# Mutating an antibody Fv against a Pedobacter putative transposase

The target is a putative transposase/invertase (TIGR01784 family) from Pedobacter metabolipauper.

Target sequence: MTEYQRFLKVERDNYSVAEAYKLEGELKGKLEGEIKGIIKGKLEGKLEIAVKLKTERMPDSKIAEITGFSITKIEEL

Starting Fv, with heavy (HC) and light (LC) chains each numbered sequentially: VH: QVQLQQSAAELARPGASVKMSCKASGYMFTIYDTHWVKQRPGQGLEWIGYIVAILDKVEYNQNFKDKTTLTADKSSSTAYMQLNSLTSEDSAVYYCARVVRRRALGYWGQGTLVTVSA VL: DIVLTQSPASLAVSLGQRATISCRASESLGDDNYDWLNWFQQTPGQPPKLLIYGASTLASGVPARFSGSGSGTDFSLNIHPMEEDDTAMYFCQQSNVYPETFGGGTKLEIK

All structures and outcomes here come from computation, with no affinity measured.

## The CDR3 loops and CDR-H2

The first variant is HC R101Q. Arg101, in CDR-H3, lies against target Glu75 and forms a salt bridge with it. Once the mutation is made, the binder is predicted to grip far more loosely than the starting design. The complex cannot be placed reliably, so its contacts are unknown. Glutamine is polar but uncharged, which suggests that this acidic patch needs the positive charge.

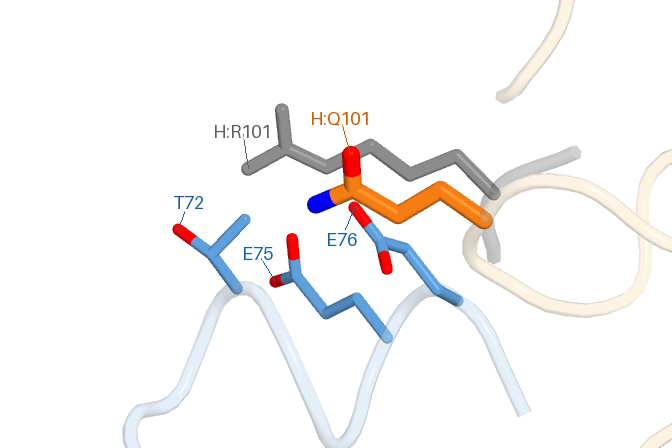
HC R101Q laid onto the earlier design's pose near target Thr72, Glu75 and Glu76, with the old side chain gray, the new one orange and target residues blue. Dashes in these pictures mark polar contacts in a single prediction; the text goes by what most predictions agree on, which may be fewer bonds.

HC L55F changes a CDR-H2 leucine that rests on Glu48, Val51 and Lys52 of a target helix. It is classed as strongly affinity-reducing in the prediction. Again no dependable binding geometry emerges. A rigid aromatic ring may be too bulky this close to the helix. Leu55 stays.

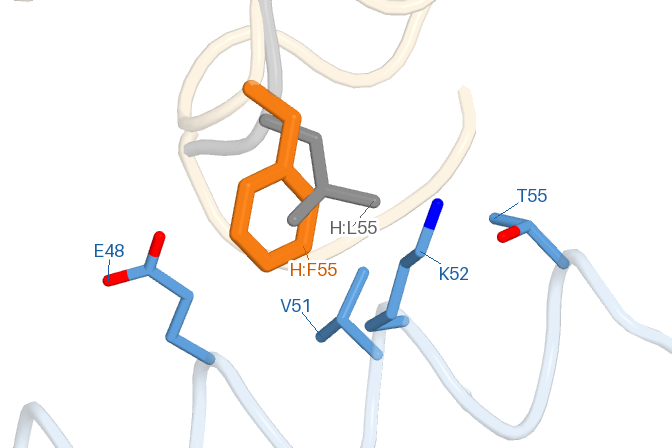
HC L55F laid onto the earlier design's pose, beside target Glu48, Val51, Lys52 and Thr55.

LC Y98L replaces a CDR-L3 tyrosine that leans on target Arg57. Its computed binding is about equal to that of the starting design, so it is not kept. Leucine still meets Arg57, though the salt bridge from LC Glu100 to that arginine is lost, as is the contact of HC Val52 with target Val51. An aromatic ring appears to be optional here.

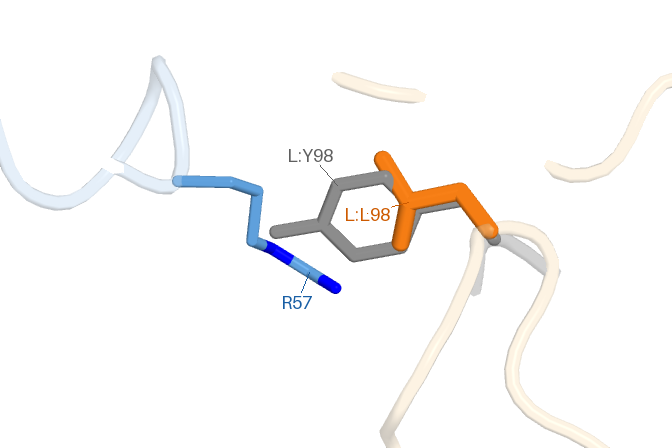
LC Y98L next to target Arg57.

HC V100Y alters a CDR-H3 valine that only grazes target Glu76. The mutation likely favors complex formation, and this variant becomes the best design so far. Tyrosine has just as little contact with Glu76, but neighboring HC Val99 now reaches target Leu77. The benefit may therefore be indirect, through the way the loop sits.

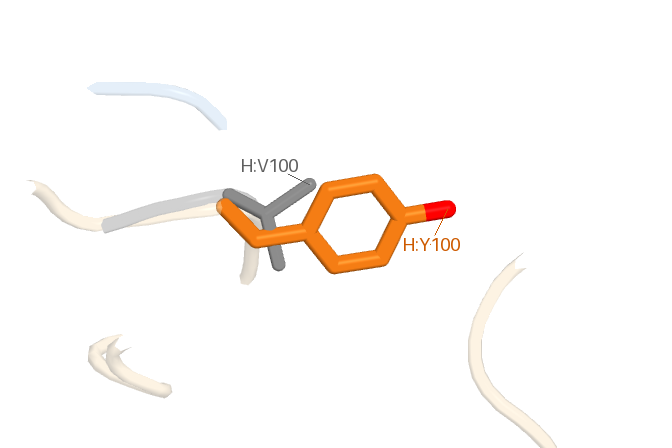
HC V100Y, with no target residue close enough to be drawn.

HC R101Y comes next. With Tyr100 beside it, Arg101 makes only glancing contact with target Thr72, Glu75 and Glu76. With tyrosine in its place, the binder is expected to hold on much more loosely than the best design so far. No trustworthy pose is found. Attraction between charges works over a distance, so the arginine may matter even when it hardly touches the glutamates.

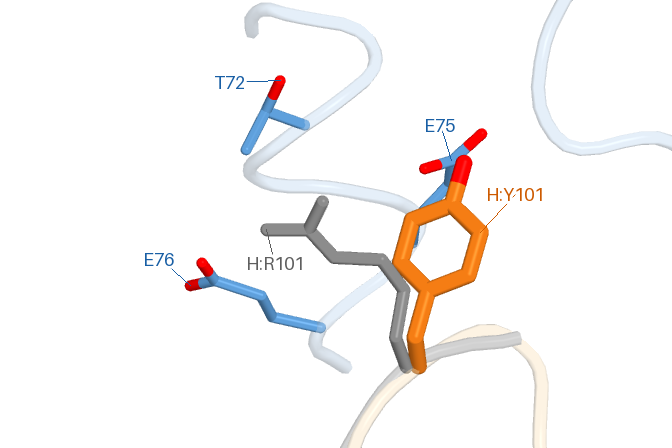
HC R101Y laid onto the earlier design's pose, near target Thr72, Glu75 and Glu76.

## CDR-H1 and CDR-L1

HC D33F swaps out a CDR-H1 aspartate that has no consistent contact with the target. The prediction classes it as strongly affinity-enhancing, and it is carried forward. Phe33 settles against target Val51, Lys54, Thr55 and Leu77. Elsewhere, LC Tyr98 gains a hydrogen bond to target Arg57, and HC Tyr50 loses contact with target Thr55.

The likely explanation is that the ring covers greasy surface that aspartate left unused. Lysine and threonine can contribute to such a surface through their carbon atoms, and removing a carboxylate may also lower the cost of excluding water.

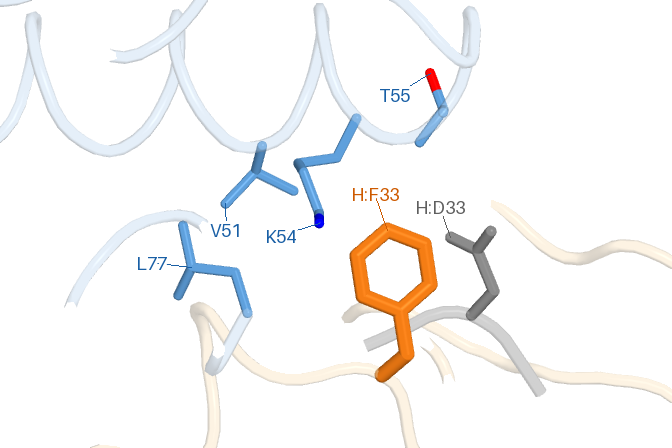
HC D33F among target Val51, Lys54, Thr55 and Leu77.

LC N33D changes a CDR-L1 asparagine with no regular partner on the target. Against the best design so far, its predicted binding is judged equivalent. The aspartate finds no partner either, so the added charge probably just faces solvent. Asn33 is retained.

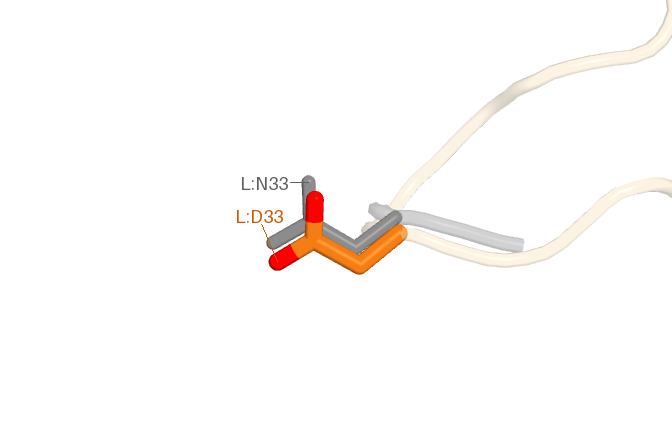
LC N33D, with no target residue near enough to show.

LC D35N makes the opposite exchange in the same loop, at an aspartate that also lacks lasting target contact. It likely leaves complex formation unaffected and is not adopted. The asparagine stays clear of the target too, suggesting that this stretch is fairly indifferent to a single charge.

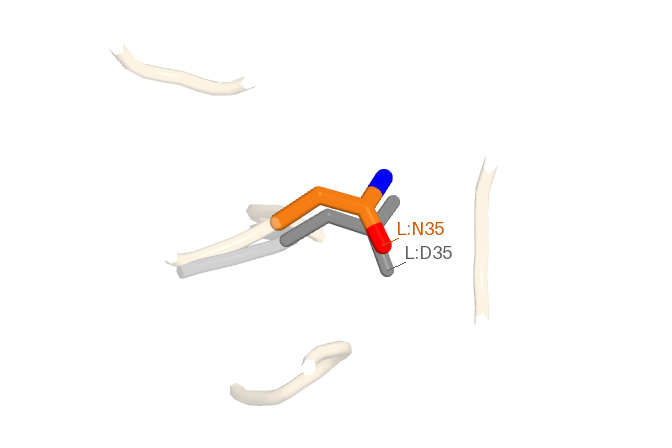
LC D35N, with no target residue within drawing range.

## The acidic patch, the helix face and the rim

HC R101H returns to the arginine that skirts target Thr72, Glu75 and Glu76. Once histidine is in, the modelled grip is looser than that of the best design so far. His101 sits against Glu75 and hydrogen-bonds to it, and HC Tyr32 gains a hydrogen bond to target Glu76. However, HC Arg102 loses its salt bridge to target Asp60. Histidine is mostly neutral at physiological pH, and the new hydrogen bonds apparently cannot make up for the lost charge interactions.

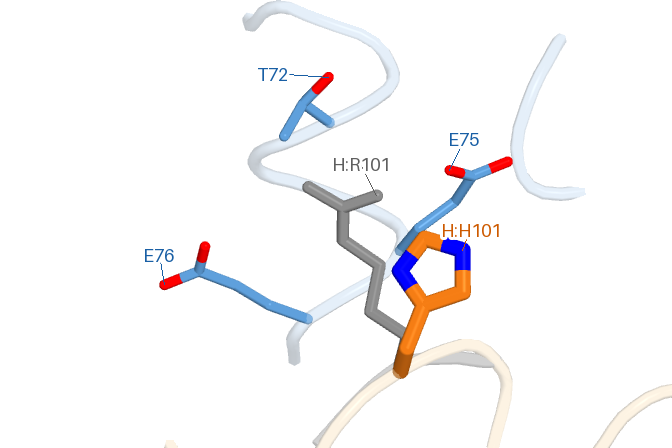
HC R101H beside target Thr72, Glu75 and Glu76.

HC I54H replaces a CDR-H2 isoleucine lying on target Glu48 and Val51. This one is predicted to be affinity-reducing and is dropped. Histidine keeps the Glu48 contact but loses Val51, and HC Phe33 and Val52 come away from that valine as well. A flat, polar ring seems to disturb the whole hydrophobic cluster around it.

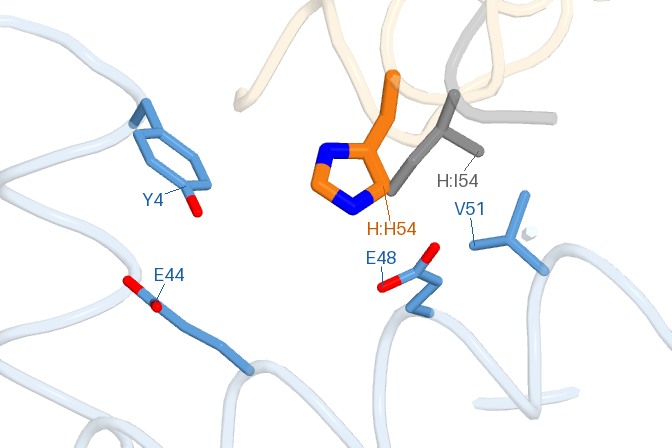
HC I54H with target Tyr4, Glu44, Glu48 and Val51.

LC D32N modifies the CDR-L1 aspartate that rests against target Pro59. Its computed binding comes out level with the best design so far, which stays unchanged. Asparagine only brushes the proline. Proline offers no charge to pair with, so this is plausibly a minor contact at the edge.

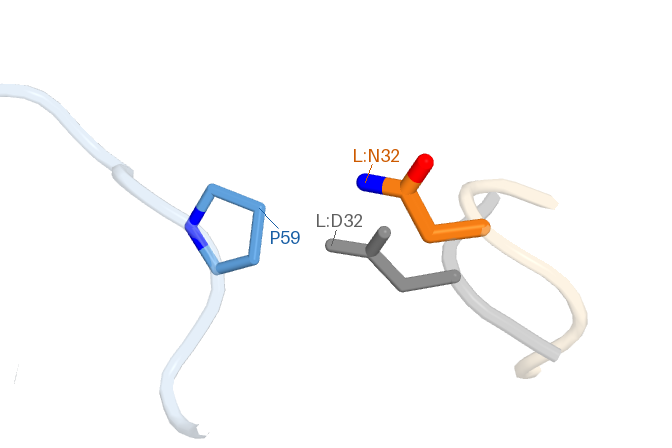
LC D32N next to target Pro59.

The next variant combines HC I31F/F33W/V99F with LC S95Y. In HC, Ile31 touches target Leu47, Val51 and Leu77, Phe33 covers target Val51, Lys54, Thr55 and Leu77, and Val99 meets target Leu77. LC Ser95 makes a backbone hydrogen bond to target Arg57. Together the mutations likely disfavor complex formation by a wide margin, and none is kept.

There is no reliable structure to inspect. Every replacement is larger, and the HC ones all sit around target Leu77, so overcrowding is a reasonable guess. No single mutation can be blamed.

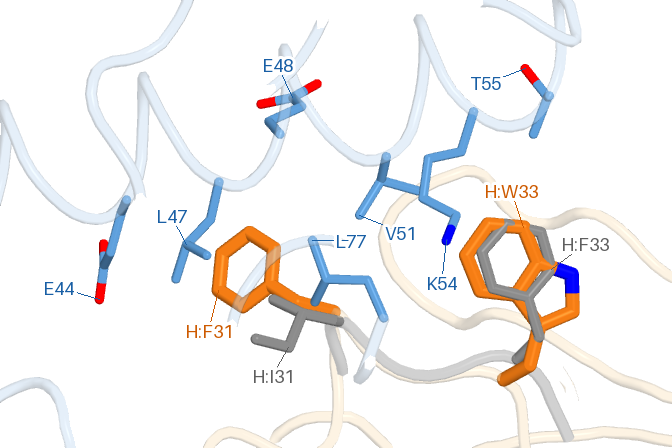
HC I31F/F33W with target Glu44, Leu47, Glu48, Val51, Lys54, Thr55 and Leu77.

HC R101E reverses the charge of the arginine bordering target Thr72, Glu75 and Glu76. The binder is then expected to grip far more loosely than the best design so far. Glu101 lands close to the equally negative Glu75. HC Tyr32 gains a hydrogen bond to target Glu76 and HC Ile54 reaches target Leu47, but repulsion probably outweighs both. Every substitution tried at 101 removes a full positive charge, and every one does worse.

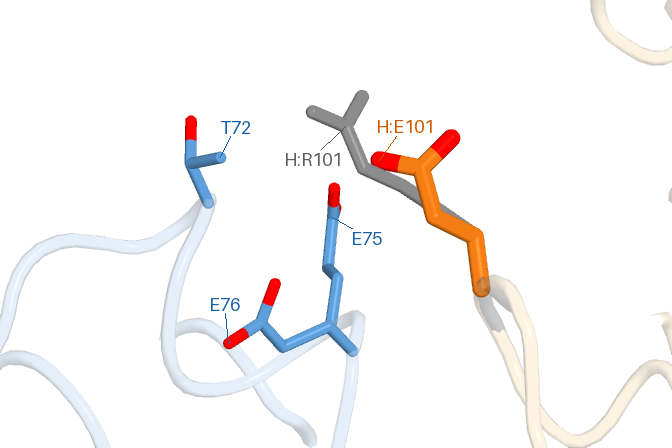
HC R101E near target Thr72, Glu75 and Glu76.

## Contacts across HC and LC

Another variant joins HC L55V with LC G30Y/D31K/Y98L. HC Leu55 lies on target Glu48, Val51 and Lys52. LC Gly30 and Asp31 have no stable target contacts, while LC Tyr98 leans on target Arg57 and hydrogen-bonds to it. The set is classed as affinity-enhancing in the prediction and becomes the best design so far.

HC Val55 keeps target Val51 and Lys52 but gives up Glu48. LC Leu98 stays on target Arg57 without the hydrogen bond, and LC Tyr30 and Lys31 find no steady partners. HC Tyr32 also loses its hydrogen bond to target Lys73. These contacts do not explain the gain. Y98L was neutral alone in an earlier background, and the other mutations were never isolated, so the credit belongs to the set.

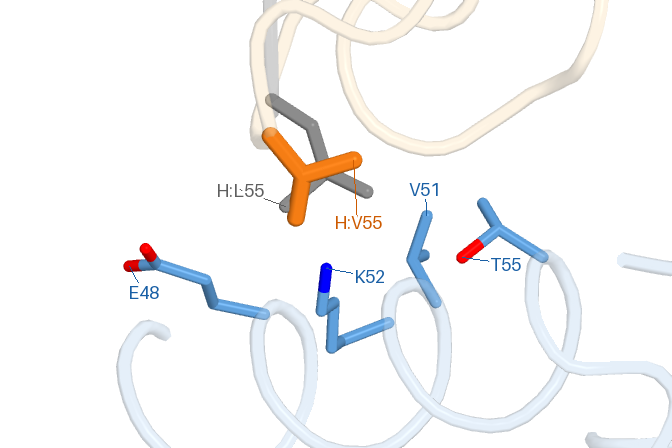
HC L55V beside target Glu48, Val51, Lys52 and Thr55.

HC Y32F/F33Y/I54V is paired with LC D32N. Beforehand, HC Tyr32 rests on target Glu76 and Leu77, HC Phe33 on target Val51, Lys54, Thr55 and Leu77, and HC Ile54 on target Glu48 and Val51. LC Asp32 touches target Pro59. Predicted binding is judged far worse than for the best design so far, and the variant is discarded.

The new residues at HC 32, HC 54 and LC 32 keep their partners. HC Tyr33 hydrogen-bonds to the backbone of target Lys54 and Thr55 and still lies against them, but loses Val51 and Leu77. HC Ile31 picks up target Val51, while HC Arg103 leaves target Arg57. The added hydroxyl may draw the ring off its hydrophobic patch, although this variant cannot separate that effect from the other changes.

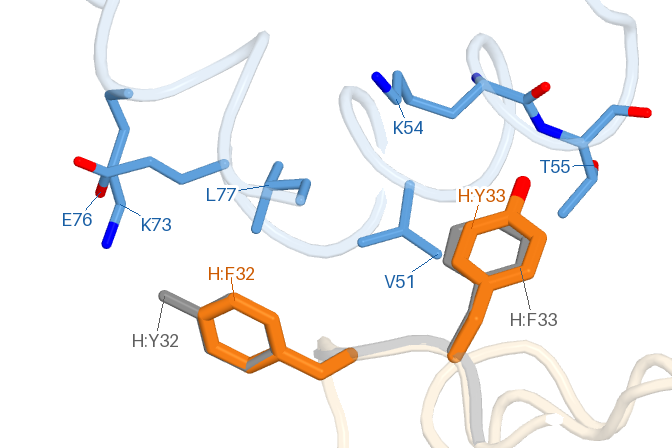
HC Y32F/F33Y with target Val51, Lys54, Thr55, Lys73, Glu76 and Leu77.

HC V99I adds a carbon to the CDR-H3 valine that contacts target Leu77. It likely leaves complex formation about the same, so Val99 remains. Isoleucine touches the same leucine, suggesting that either branched side chain is enough.

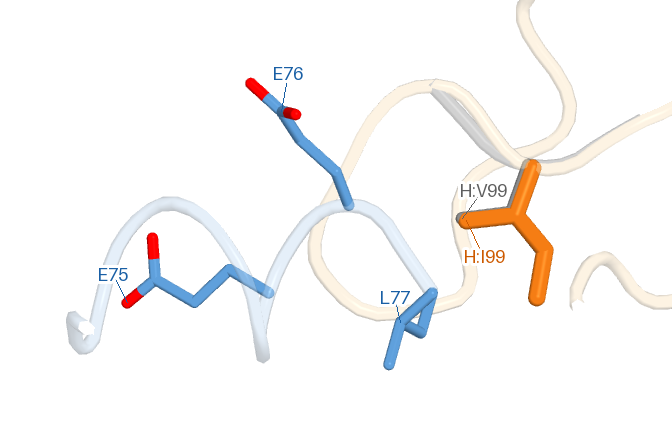
HC V99I near target Glu75, Glu76 and Leu77.

## What this target wants from a binder

The best design overall carries HC D33F/L55V/V100Y and LC G30Y/D31K/Y98L. It is predicted to bind far better than the starting Fv, with a confidently modelled interface.

Final sequences: VH: QVQLQQSAAELARPGASVKMSCKASGYMFTIYFTHWVKQRPGQGLEWIGYIVAIVDKVEYNQNFKDKTTLTADKSSSTAYMQLNSLTSEDSAVYYCARVYRRRALGYWGQGTLVTVSA VL: DIVLTQSPASLAVSLGQRATISCRASESLYKDNYDWLNWFQQTPGQPPKLLIYGASTLASGVPARFSGSGSGTDFSLNIHPMEEDDTAMYFCQQSNVLPETFGGGTKLEIK

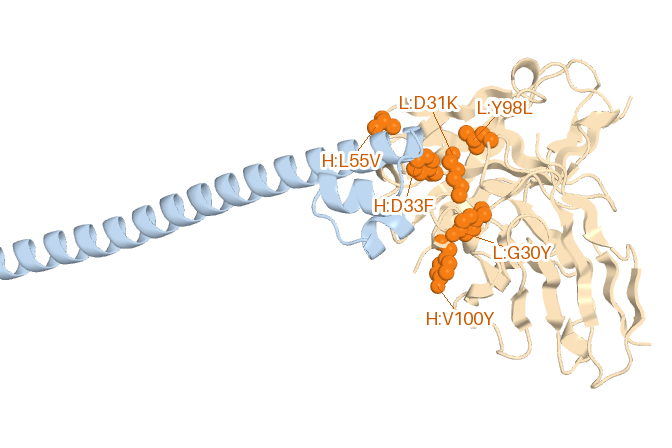
The whole final complex, with the target pale blue, the binder pale orange and side chains that differ from the start as orange spheres.

The predictions favor hydrophobic cover over target Leu47, Val51 and Leu77. Phenylalanine at HC 33 gives the largest single gain, supported by HC Met28, Ile31, Tyr32, Val52, Ile54 and Val55. Valine or isoleucine suits HC 99, and tyrosine at HC 100 helps, apparently indirectly.

They also favor positive charge facing the target's acidic residues. In the final model, HC Arg101 lies on target Glu75 and forms a salt bridge with Glu76. HC Arg102, which was never varied, pairs with target Asp60 and Glu75 and hydrogen-bonds to Glu75 backbone to backbone.

Target Arg57 is held by backbone hydrogen bonds involving LC Ser95 and Asn96, with either leucine or tyrosine alongside at LC 98. Single exchanges between aspartate and asparagine at LC 32, 33 and 35 make little predicted difference.

The changes to avoid, going by these predictions, are removing or reversing the charge at HC 101, histidine at HC 54, phenylalanine at HC 55, and enlarging several interface residues at once. Tyrosine and tryptophan at HC 33 appear only in combinations that fared much worse, so phenylalanine is the best-supported choice there.